User: The target is an OmpR/PhoB-type domain-containing protein from Moritella.

Target sequence: MQLGNDTLERKSLLEEFVVEIDGKIISSKTKVVLDAETGLMLTIISRPQRNIINVLYNNAGIIFSKKDIKEIGWPGRVVSNSSVVVAISEIRSVIGNNRIITISGEGYLFNSLL

Starting nanobody, numbered sequentially: QLQLVESGGGLVQPGGSLRLSCEASGFTYSNQVMGWYRQAPGKQRELVAYIFSGLRIDYADSVKGRFTISRDNAKNTVYLQMNSLRPEDTAIYYCAKVGPNRREPAEGYWGKGTPVTVSS

Co-folded model of the target and the binder:
Amino acid sequence: MQLGNDTLERKSLLEEFVVEIDGKIISSKTKVVLDAETGLMLTIISRPQRNIINVLYNNAGIIFSKKDIKEIGWPGRVVSNSSVVVAISEIRSVIGNNRIITISGEGYLFNSLL
Amino acid sequence: QLQLVESGGGLVQPGGSLRLSCEASGFTYSNQVMGWYRQAPGKQRELVAYIFSGLRIDYADSVKGRFTISRDNAKNTVYLQMNSLRPEDTAIYYCAKVGPNRREPAEGYWGKGTPVTVSS
Repeated sequence: MQLGNDTLERKSLLEEFVVEIDGKIISSKTKVVLDAETGLMLTIISRPQRNIINVLYNNAGIIFSKKDIKEIGWPGRVVSNSSVVVAISEIRSVIGNNRIITISGEGYLFNSLL
Repeated sequence: QLQLVESGGGLVQPGGSLRLSCEASGFTYSNQVMGWYRQAPGKQRELVAYIFSGLRIDYADSVKGRFTISRDNAKNTVYLQMNSLRPEDTAIYYCAKVGPNRREPAEGYWGKGTPVTVSS
């Protein structure tokens, strides 16, 4: 019998995610990217990169502007457009160029149709 | 397992107000673009409003200035405050995760709807 902790446990579960993209496992609470078949560490990604991947992946096909990406990756902080460009480039090196699509003059989207 | 439950619809006079609520279970709202869609009799379903964050909100032109979307992530709930209601707002209102082309909800992520009738 669980007493008094249902809300806290439910909240904890709601913040956790695991995304698998092309055999790579990306998790909400760690910077380590794992190979899904072997379980070995492939690389590290930063907290901004992890948050951006999570939002783009979970809203595949929706265009997110550079302003949106700044708020996703660096909430409450002032960062440059070059920070966004660098983060997107680094994300592409992890999950592939064909997964993050630039829509010229508008922003970025996750492509789920490969 | 995944459920979106809308509430707050009903019959209201023109010029009146309603507040719709949508509570989710089985998934987390905080990383989702959520929205309200409506479908009037004989019309195509349309996106009324969507919200990702307090800085990422948009509305259909027909409701701008009258409707306000908001969310409470702690309660896993999205709201639609509808003011200055008109007969043309009569529709079934659906809470949903917004799909790629915005015109349609993401497949499998929408509720049964809550009817709103604006009539004297």

Reply: Every structure and effect on binding here is a computational prediction, not a measurement.

User: What does F52→W/G99→R do? Binder F52 in CDR2 rests against target V55 and I72, while G99 in CDR3 grazes target I62.

Reply: Predicted binding is reduced, so the start remains the parent. The mutant has no reliable pose. Either larger side chain might crowd the interface.

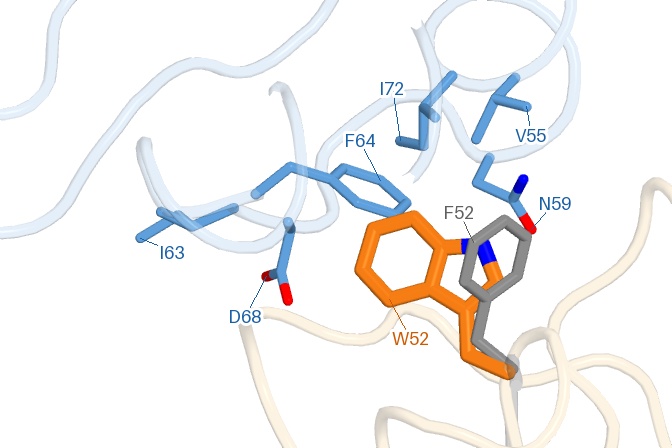
F52→W overlaid on the parent's pose, with the old side chain gray, the new orange, and target residues including V55, F64 and I72 blue. These views use one predicted model apiece and draw its polar contacts as dashes; the text counts only contacts that most of the models share.

User: And N31→S/G99→Y? Binder N31 in CDR1 hydrogen-bonds to target N54, touches N58 and shares a backbone bond with N59.

Reply: The predicted effect is negative, and the pose is uncertain. Both mutants replace G99, so that spot may lack room, though neither isolates it.

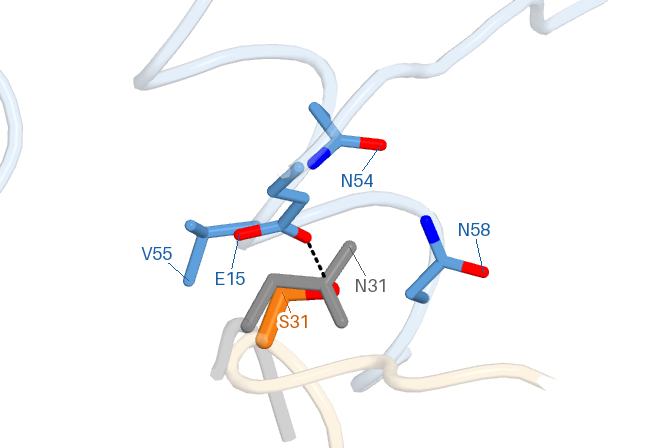
N31→S beside target N54, V55 and N58.

User: What about Q32→L/L55→S/P100→A? Binder Q32 skims target N58 and N59, L55 brushes target E71, and P100 lies against target G61.

Reply: Predicted binding is greatly improved, and this becomes the parent. L32 settles against target N58, S55 hydrogen-bonds to target E71, and A100 still meets target G61. In the shifted pose, F52 gains target F64, while N31 trades target N54 and N58 contacts for V55. A hydroxyl plausibly suits a glutamate better than leucine does, but no single swap can take the credit.

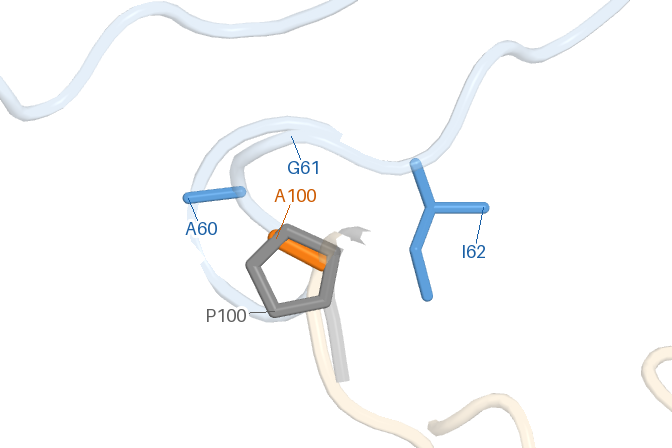
P100→A beside target A60, G61 and I62.

User: How does V33→M/S53→H/S55→H fare? Binder V33 contacts target N59, I62 and F64, and both serines hydrogen-bond to target E71.

Reply: It is predicted to bind much more weakly. The pose moves, and M33 keeps a backbone bond to target N59 but packs only against I62. H55 still bonds to target E71, while H53 has no lasting partner. The bulkier residues probably fit less snugly.

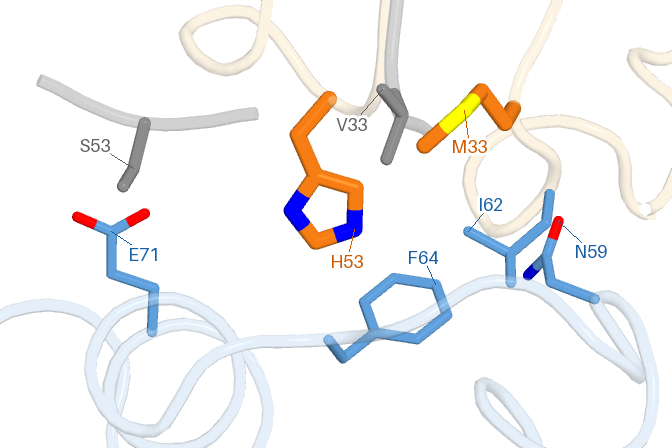
V33→M/S53→H near target N59, I62, F64 and E71.

User: What about F52→L alone? The ring now touches target V55, F64 and I72.

Reply: The swap is predicted to weaken binding. Leucine reaches only target V55. As the binder shifts, its R56 loses a bond to the target I63 backbone and its V98 leaves target I62. This nonpolar patch seems to need a broader side chain.

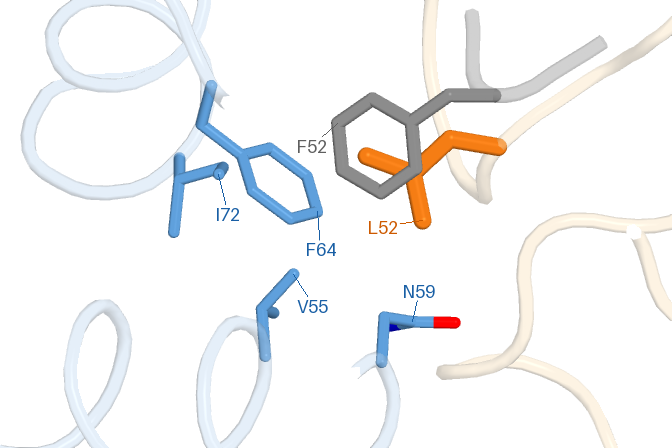
F52→L among target V55, F64 and I72.

User: And L32→E/V33→N/A100→V? The old residues touch target N58 and the loop from N59 to F64.

Reply: The predicted effect is strongly negative, with no dependable pose. Burying polar groups in place of L32 and V33 could be costly, though V100 may contribute.

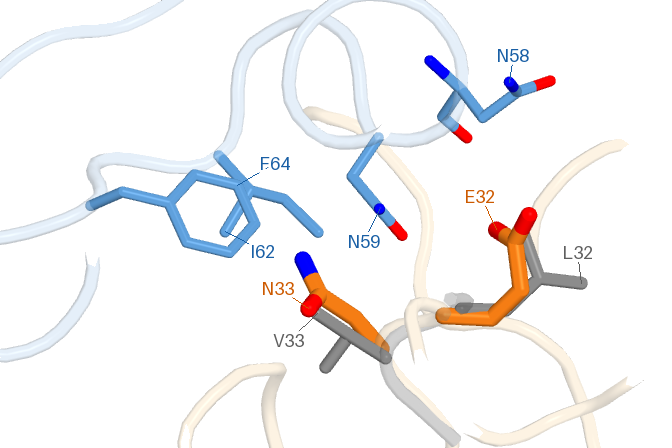
L32→E/V33→N overlaid on the parent's pose, near target N58, N59, I62 and F64.

User: Does G26→V matter? This CDR1 glycine has no consistent target contact.

Reply: Predicted binding is essentially unchanged, so the parent stays. The pose shifts, but valine finds no partner either, presumably lying outside the interface.

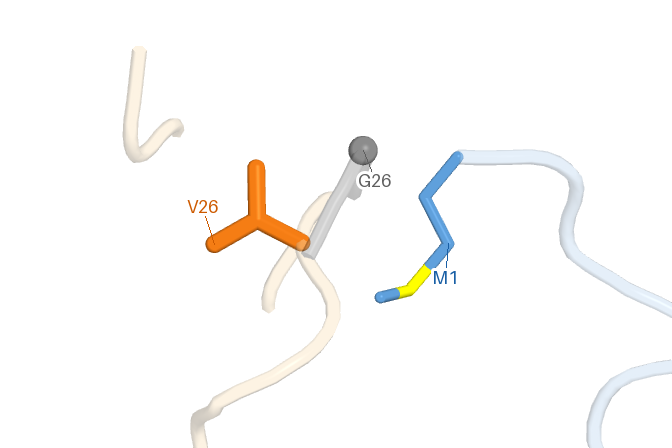
G26→V near target M1, with the parent overlaid on the new pose.

User: And G26→V/S53→L, which also replaces a serine bonded to target E71?

Reply: The pair is predicted to be about neutral and is not kept. L53 leans on target V55, F52 moves from target V55 and I72 to I62 and D68, and R56 stops packing against target D68. The new packing may offset the losses.

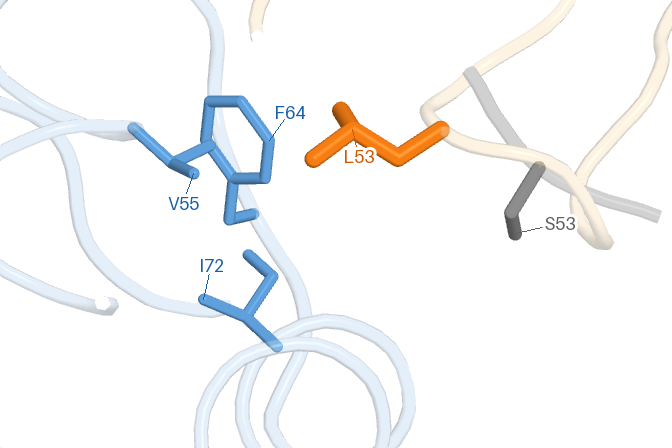
S53→L near target V55, F64 and I72, with the parent overlaid on the new pose.

User: What does V33→L do, given valine's packing against target N59, I62 and F64?

Reply: It is predicted to be deleterious. Like methionine, leucine keeps the backbone bond but packs only against target I62. Valine's compact, beta-branched shape likely matches this loop better.

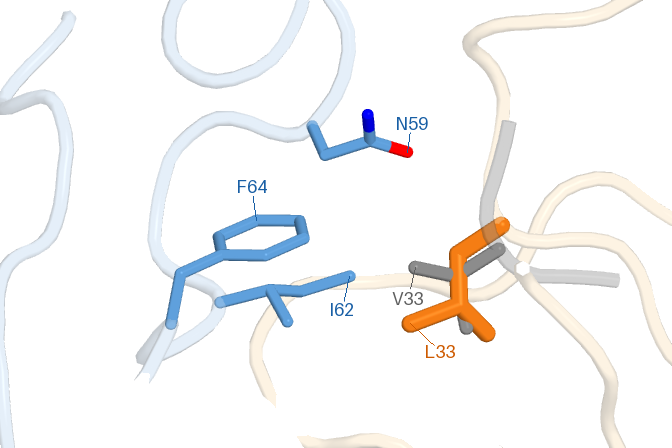
V33→L beside target N59, I62 and F64.

User: How about F52→M, replacing the ring against target V55, F64 and I72?

Reply: Predicted binding is reduced. Methionine touches target F64 and D68 in an altered pose, and R56 loses its bond to target I63 and its packing against D68. A flexible chain is apparently a poor substitute for the flat ring.

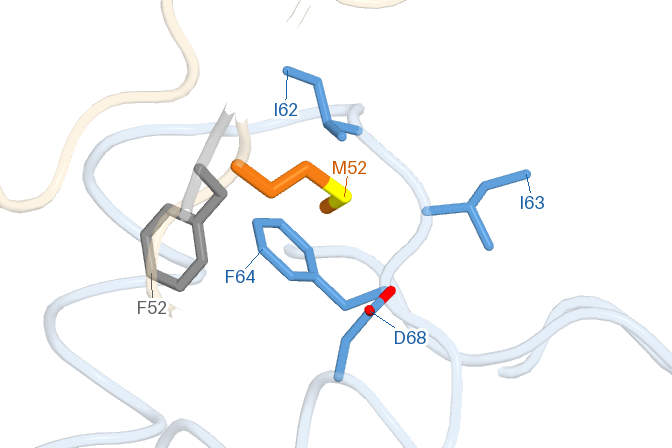
F52→M near target I62, F64 and D68, with the parent overlaid on the new pose.

User: And S53→T/K97→R? Binder S53 bonds to target E71, and K97 in CDR3 to the target N58 backbone.

Reply: This mutant is predicted to bind more tightly and becomes the parent. R97 keeps that backbone bond, T53 meets target V55, and S55 adds a backbone bond to target E71. F52 and R56 rearrange as in the neutral S53→L mutant, so that shift alone seems insufficient. The extra bond or arginine's reach may help, but the swaps cannot be separated.

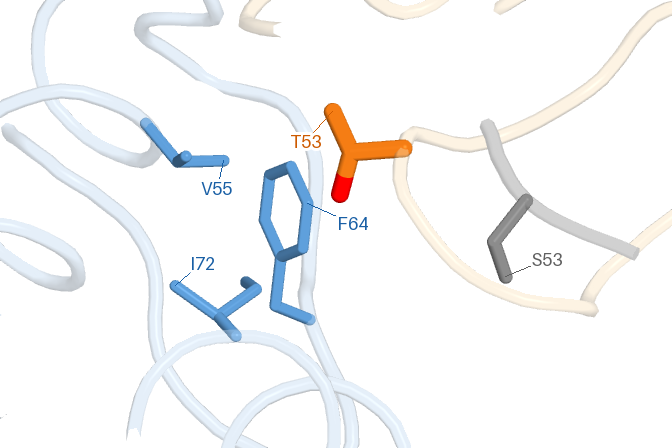
S53→T near target V55, F64 and I72, with the previous parent overlaid on the new pose.

User: What about F52→V/R97→S? Binder F52 now contacts target I62, F64 and D68, and R97 bonds to target N58.

Reply: Predicted binding is sharply reduced, and no trustworthy pose emerges. Both replacements are probably too short to reach those partners.

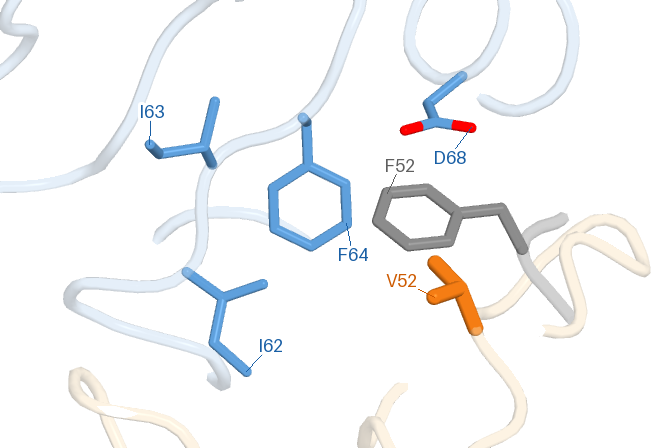
F52→V beside target I62, F64 and D68.

User: And N31→S/V33→L/S55→V? Binder N31 touches target V55 and N59, V33 sits against the target loop, and S55 bonds to target E71.

Reply: Together they are predicted to weaken binding greatly. S31 retains only the backbone bond, L33 again loses packing, and V55 touches target D68 and E71 without hydrogen bonding. F52 slides back to target V55 and I72, and V98 leaves target I62. Lost bonds and looser packing likely add up.

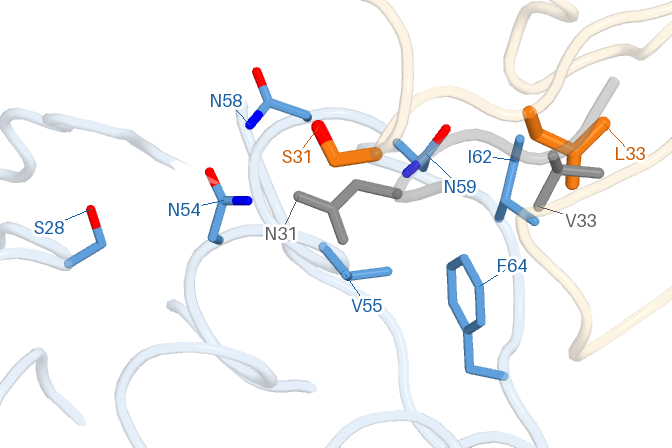
N31→S/V33→L near target V55, N59, I62 and F64.

User: What does Y29→I do? This CDR1 tyrosine makes no stable target contact.

Reply: It is predicted to strengthen binding, making this the parent. The pose shifts, but isoleucine has no steady partner either, so its contacts do not explain the gain.

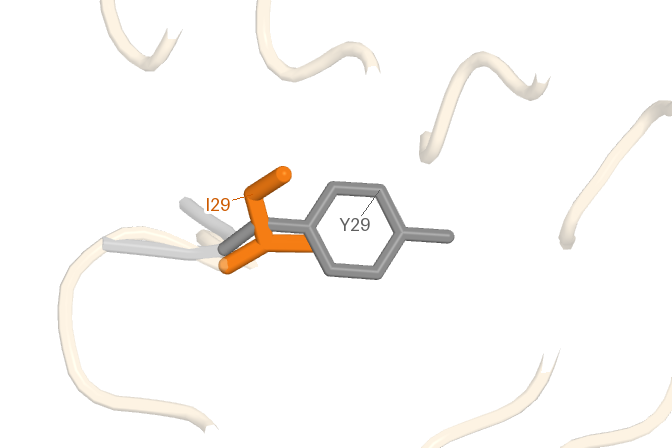
Y29→I with the previous parent overlaid on the new pose and no target residue close enough to draw.

User: How does N31→I/R97→Y fare? Here N31 bonds to target N54 and N59 and touches N58, whose backbone bonds to binder R97.

Reply: It is predicted to be highly deleterious, leaving the pose unresolved. Isoleucine's side chain cannot hydrogen-bond, and tyrosine may not match arginine's geometry.

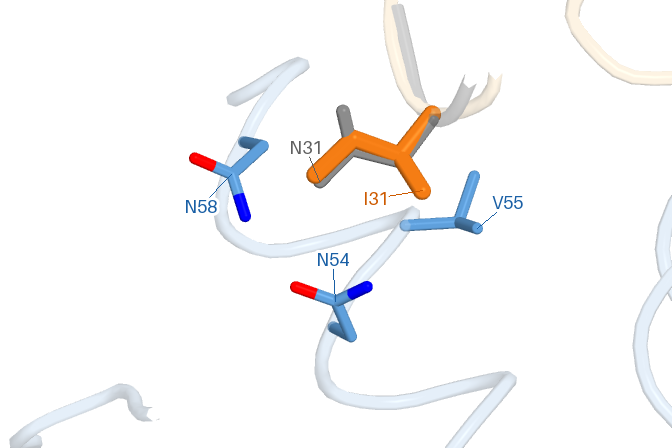
N31→I overlaid on the parent's pose, near target N54, V55 and N58.

User: And L32→Y/R56→N? Binder L32 touches target N58, and R56 forms a salt bridge with target D68.

Reply: Predicted binding is much reduced. Y32 still meets target N58, while N56 touches and hydrogen-bonds to target D68. F52 trades target I62 for V55 and I72, and S55 loses its backbone bond to target E71. Losing the charge pair is a plausible cause, but so is tyrosine's bulk.

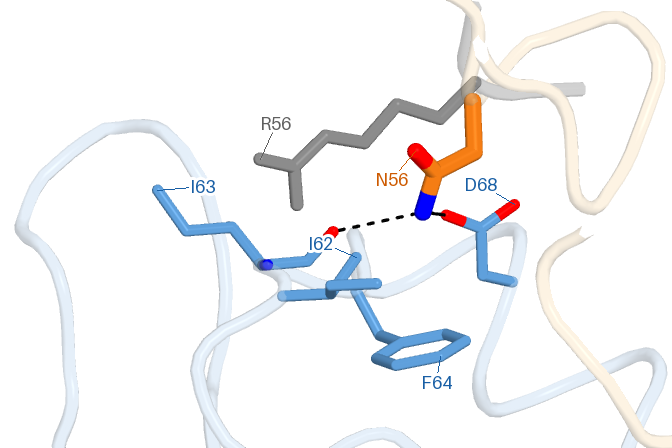
R56→N near target I63, F64 and D68, with the parent overlaid on the new pose.

User: Which design ranks highest, and what does this target want?

Reply: The best carries Y29→I/Q32→L/S53→T/L55→S/K97→R/P100→A and is predicted to bind far more tightly than the start, with a confidently modelled interface.

Its sequence: QLQLVESGGGLVQPGGSLRLSCEASGFTISNLVMGWYRQAPGKQRELVAYIFTGSRIDYADSVKGRFTISRDNAKNTVYLQMNSLRPEDTAIYYCARVGANRREPAEGYWGKGTPVTVSS

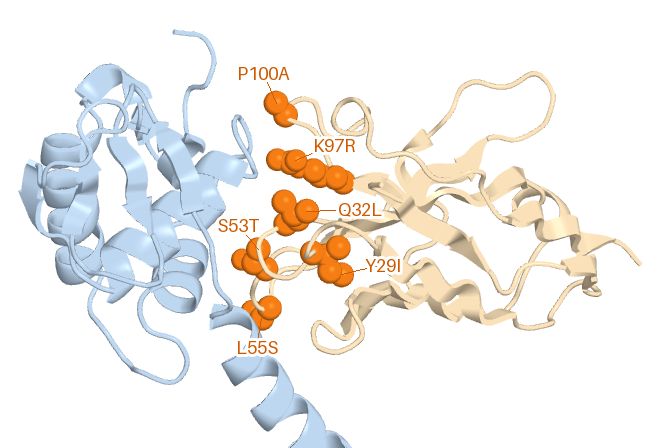
The final complex, with the target pale blue, the binder pale orange and side chains that differ from the start as orange spheres.

The predictions favor a closely fitted nonpolar core: valine at binder position 33 and phenylalanine at 52 against target I62 and F64, flanked by binder V98 and A100 on target I62 and G61.

Around it they favor polar partners: N31 for target N54 and N59, S55 for target E71, positively charged R56 for target D68, and R97 for the target N58 backbone. Support for these, and for L32 and T53, comes from combined swaps. Isoleucine is favored at 29 despite lacking steady contact.

They argue against lengthening binder residue 33 or replacing F52 and, less directly, against bulk at 99 or stripping away the surrounding hydrogen bonds and salt bridge.